# Nanobody variants against a Ruoffia thioredoxin

The target is thiol reductase thioredoxin from Ruoffia.

Target sequence: MTAEENVFLEIVQDFTELSPTEADELLSNEEGTIVFIGRPTCPYCRKFAPKLHKVSTEHKVQVNFVNSEHPDYTDELKDFREKYGVPTVPGILYADGNDVKVRCDSSMTEEEIASFVEAS

Starting nanobody, numbered sequentially: QVQLQESGGGLVQSGGSLRLSCAASRNISDFFSIGWYRQAPGNQRELVASIFRNGRIYYVDSVKGRFTISRDIAENTVYLQMNSLNPEDTAVYYCKGLLKYNGRVTVYWGKGTQVTVSS

All structures and binding effects described here come from computation, not measurement.

1. V107Y replaces a CDR3 valine that only grazes target Thr16. It is predicted to be harmless but no help, so the starting sequence remains the working design. The tyrosine lies against target Thr16, Leu18 and Glu22 and hydrogen-bonds to Glu22 and the Glu17 backbone. However, the nanobody shifts and its Tyr37 loses a hydrogen bond to Glu22, so gains and losses may cancel.

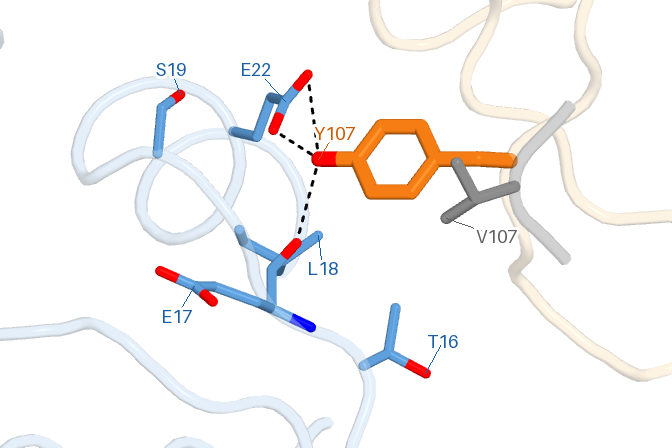
V107Y near target Thr16, Leu18 and Glu22, with the old side chain gray, the new one orange and target residues blue. Each close-up shows one of several predicted models, with close polar atoms joined by dashes; some don't hold up in repeat predictions, and the text doesn't count them.

2. K100F+R104I changes CDR3, where Lys100 rests on target Leu26 and forms a salt bridge with Glu30, and Arg104 brushes target Gln62. The variant scores far below the working design. Phe100 keeps the packing but not the salt bridge, and Ile104 stays peripheral. Removing positive charge beside an acidic surface is the likely cost.

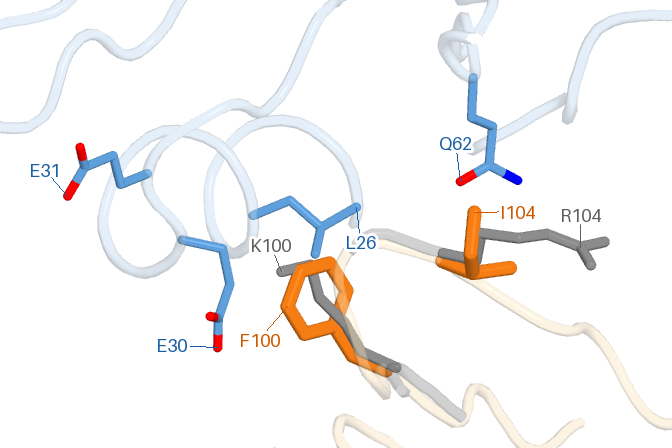
K100F+R104I with target Leu26, Glu30 and Gln62.

3. F52W+Y58A alters the CDR2 aromatics. Phe52 covers Thr21, Glu22 and Glu25 on a target helix, while Tyr58 touches target Thr21 and hydrogen-bonds to Glu76. The pair is predicted to be very harmful. No reliable binding arrangement emerges, perhaps because tryptophan crowds the helix, alanine leaves a gap, or both.

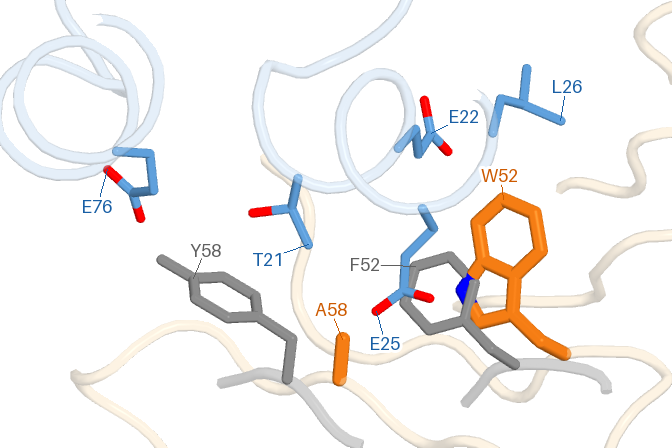
F52W+Y58A with target Thr21, Glu22, Glu25 and Glu76.

4. F32R+K100D replaces CDR1 Phe32, which lies across target Glu25, Leu26 and Glu30, and Lys100, the partner of Glu30. This variant comes out far behind in the prediction. Its placement is too uncertain to assign contacts, but aspartate would be expected to repel Glu30, and arginine may cover Leu26 poorly.

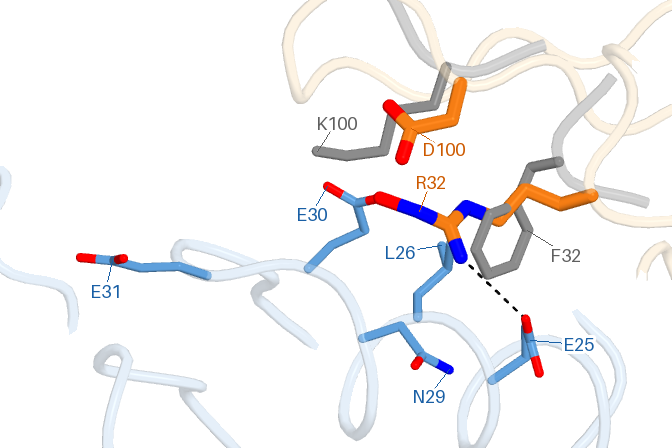
F32R+K100D with target Glu25, Leu26 and Glu30.

5. V105A shortens a CDR3 residue that sits against target Leu26 and makes a backbone hydrogen bond with target Gln62. On its own, it is predicted to be very harmful. The complex can no longer be modelled with confidence. Alanine can still form backbone bonds, so the loss of hydrophobic bulk probably matters most.

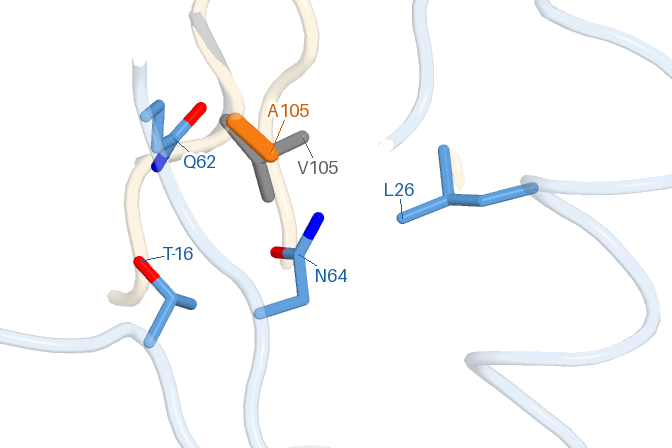
V105A with target Thr16, Leu26 and Gln62.

6. F32V+Y58F trims Phe32, over target Glu25, Leu26 and Glu30, and removes the Tyr58 hydroxyl that bonds to target Glu76. The variant scores level with the working design and is not kept. Val32 still reaches Glu25 and Leu26, and Phe58 still meets Glu76, though some framework contacts lapse. Neither the ring at 32 nor the hydroxyl at 58 appears essential.

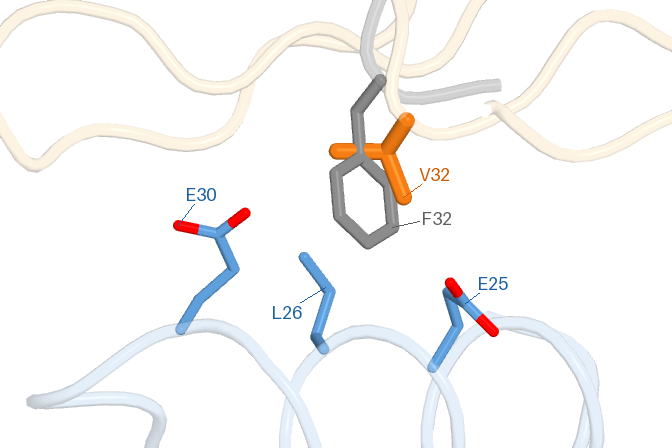
F32V with target Glu25, Leu26 and Glu30.

7. N54E+R56Y changes CDR2, where Asn54 hydrogen-bonds to target Glu25 and Arg56 forms salt bridges with target Asp24 and Glu25. The prediction puts it behind the working design. Glu54 finds no stable partner, and Tyr56 merely leans on Glu25. The loop becomes more negative, which probably suits this acidic helix poorly.

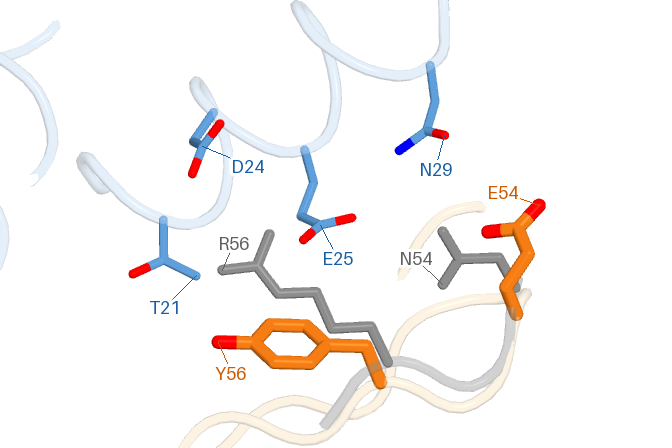
N54E+R56Y with target Asp24, Glu25 and Asn29.

8. F52Y+Y58N makes polar substitutions at Phe52, on target Thr21, Glu22 and Glu25, and at Tyr58, on target Thr21 and Glu76. Together they are predicted to be harmful. Tyr52 hydrogen-bonds to the Glu22 backbone but stays packed only against Glu25, and Asn58 falls short of Glu76. The new bond apparently does not repay the lost coverage.

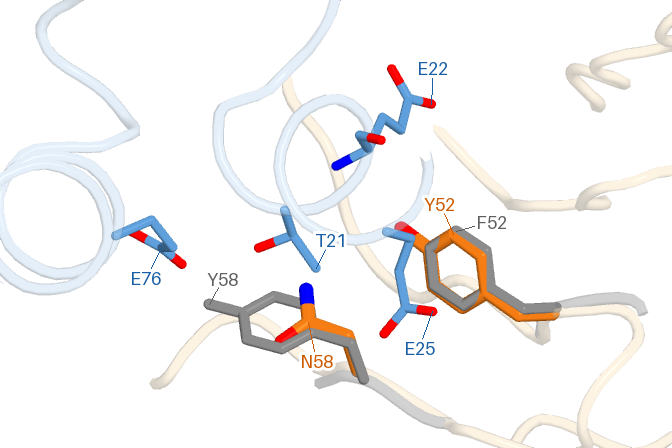
F52Y+Y58N with target Thr21, Glu22, Glu25 and Glu76.

9. N54K+V105I replaces Asn54, bonded to target Glu25, and Val105, which meets target Leu26 and Gln62. The variant scores above the working design and takes its place. Lys54 touches and hydrogen-bonds to target Asn29, Ile105 keeps the valine's contacts, and binder Arg104 settles against Gln62. Added positive charge, greater hydrophobic bulk or both could be responsible.

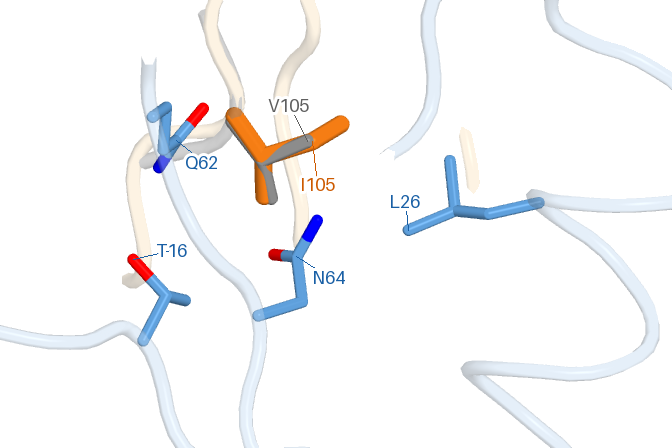
V105I with target Thr16, Leu26 and Gln62.

10. S33A+Y58F removes hydroxyls from CDR1 Ser33, in faint contact with target Glu22, and from Tyr58, bonded to target Glu76. The pair is predicted to be harmless, with no gain, and the working design stands. Ala33 has no steady partner, while Phe58 stays against target Thr21 and Glu76. This again suggests that the ring at 58 matters more than its hydroxyl.

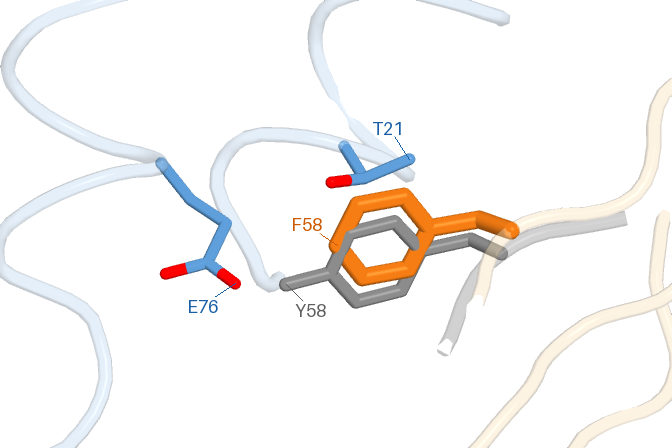
Y58F with target Thr21 and Glu76.

11. K100R+G103R puts arginines into CDR3 in place of Lys100, paired with target Glu30, and Gly103, at the fringe of target Gln62. It comes out ahead in the prediction and becomes the working design. Arg100 keeps the salt bridge and adds a hydrogen bond to the target's Glu31 backbone. Arg103 pairs with the Glu31 side chain and touches target Gly32. Engaging more of this acidic loop is the likely benefit, though the two contributions cannot be separated.

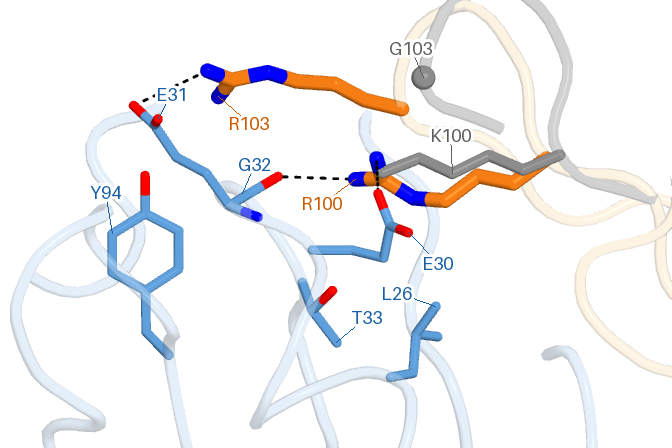
K100R+G103R with target Glu30, Glu31 and Gly32.

12. Y58F+R103H replaces Tyr58, on target Thr21 and Glu76, and Arg103, the partner of target Glu31. The variant scores below the working design. Phe58 keeps its packing without the hydrogen bond, while the mostly uncharged His103 only skims target Glu31 and Gln62. Since earlier variants tolerate Y58F, the lost salt bridge is the likelier cause.

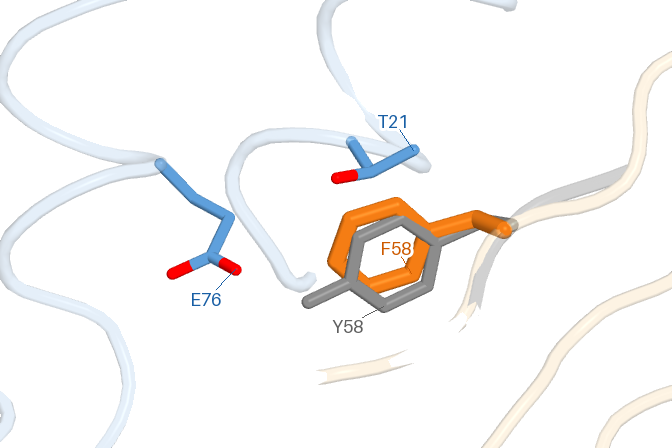
Y58F with target Thr21 and Glu76.

13. F32P+R103L replaces Phe32, across target Glu25, Leu26 and Glu30, and Arg103, on target Glu31 and Gly32. The combination is predicted to be harmful. Pro32 reaches only Leu26, and Leu103 makes just glancing contact with target Glu31 and Gln62. The missing salt bridge may again be costly, and proline could also distort CDR1.

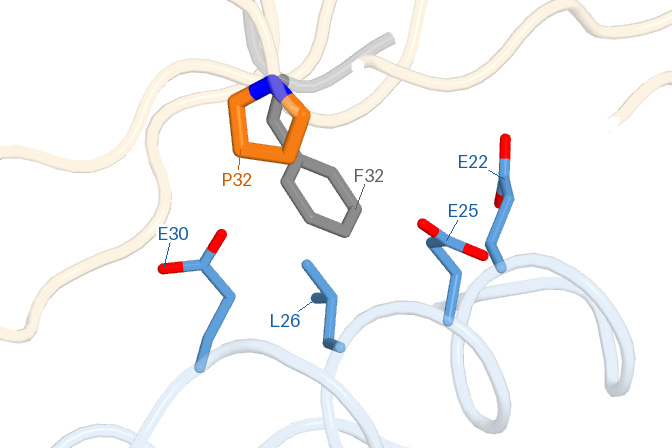
F32P with target Glu25, Leu26 and Glu30.

14. F52T+I105N introduces polar side chains for Phe52, on target Thr21, Glu22 and Glu25, and Ile105, against target Leu26. It falls far behind the working design in the prediction. No dependable complex is modelled. Either substitution could be responsible by weakening hydrophobic packing, as V105A suggests for position 105.

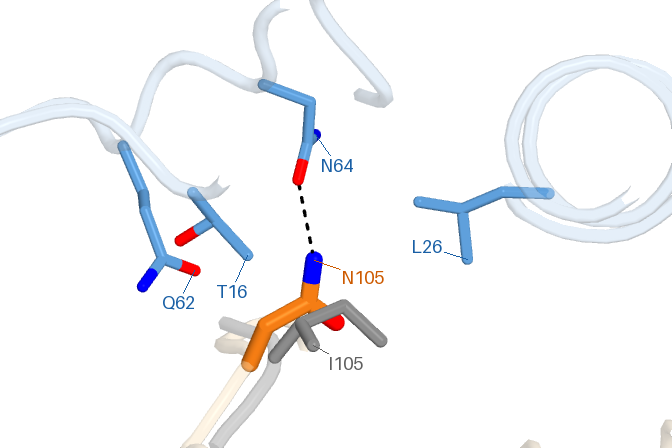
I105N with target Thr16, Leu26 and Gln62.

15. F32Y+K96R makes conservative changes to Phe32, over target Glu25, Leu26 and Glu30, and to CDR3 Lys96, which forms a salt bridge with target Glu22. The variant scores far below the working design. Tyr32 leaves Glu25 and hydrogen-bonds to Glu30, while Arg96 keeps its salt bridge and bonds to the target's Glu17 backbone. Binder Arg100 and Arg103 both lose their bonds to target Glu31, so the larger side chains may displace CDR3.

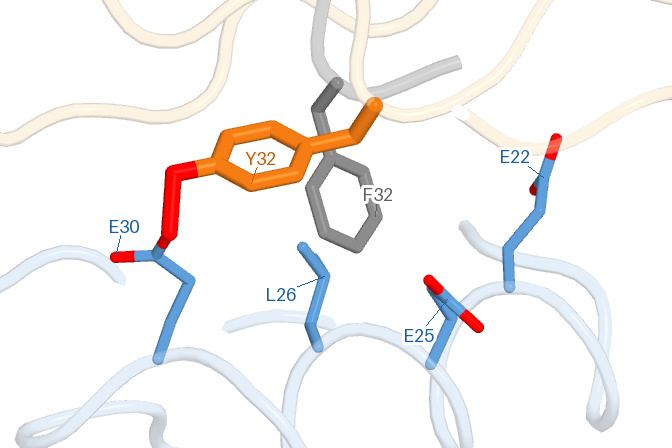
F32Y with target Glu25, Leu26 and Glu30.

16. L98I moves the branch point of a CDR3 side chain that rests against target Glu22. It is predicted to be helpful and joins the working design. Ile98 has the same partner, so its own contacts do not explain the gain. In the framework, Tyr37 now lies against Glu22, and Gln44 and the Arg45 backbone engage target His70, although binder Lys54 loses its hydrogen bond to target Asn29. Isoleucine may let the framework seat more closely.

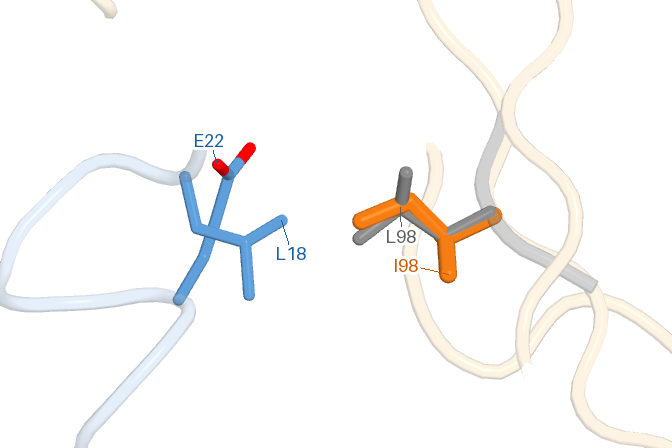
L98I with target Leu18 and Glu22.

17. Y58H+R100Y replaces Tyr58, on target Thr21 and Glu76, and Arg100, bonded to target Glu30 and the Glu31 backbone. The variant comes out behind in the prediction. His58 preserves the tyrosine's contacts, whereas Tyr100 lies against target Leu26 and Glu30 without the arginine's bonds. The framework contacts gained with L98I also disappear. Losing the charge at 100 is a plausible cause, consistent with the phenylalanine and aspartate variants.

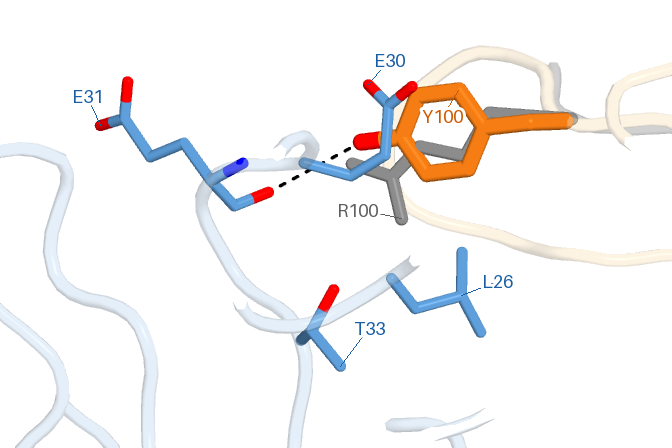
R100Y with target Leu26, Glu30 and Glu31.

The best design is variant 16, which carries N54K+L98I+K100R+G103R+V105I. It scores far above the starting nanobody, and its interface is modelled with confidence.

Final sequence: QVQLQESGGGLVQSGGSLRLSCAASRNISDFFSIGWYRQAPGNQRELVASIFRKGRIYYVDSVKGRFTISRDIAENTVYLQMNSLNPEDTAVYYCKGILRYNRRITVYWGKGTQVTVSS

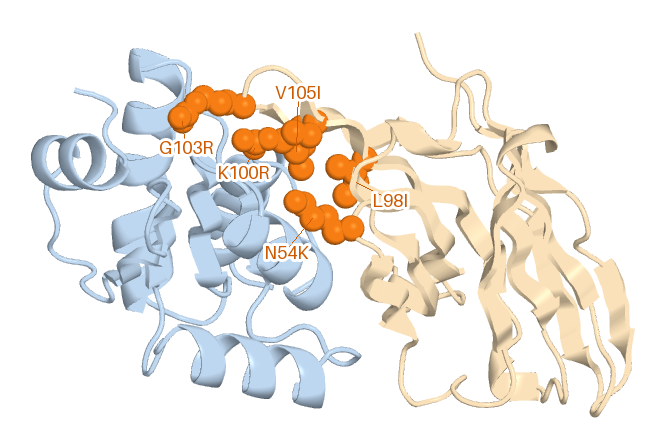
The final complex, with the target pale blue, the nanobody pale orange and side chains that differ from the start as orange spheres.

Against this target, the predictions favor positive side chains facing its acidic helix and loop. Binder Lys96 pairs with target Glu22, Arg56 with Asp24 and Glu25, Arg53 and Arg100 with Glu30, and Arg103 with Glu31. Lys54 adds charge beside target Asn29.

They also favor well-fitted hydrophobic packing: binder Ile105 against target Thr16, Leu18 and Leu26, Ile98 against Glu22, and Phe52 along Thr21, Glu22 and Glu25. Binder position 58 appears to need an aromatic ring over target Thr21 and Glu76, with the hydroxyl optional. Position 32 seems to accept phenylalanine or valine over target Leu26.

The predictions argue against shrinking binder residue 105 and, on the evidence of paired substitutions, against replacing Phe52, adding acidic residues at 54 or 100, or removing the charge at 56, 100 or 103. Extra hydrogen bonds do not appear worthwhile when they come at the expense of existing packing or salt bridges.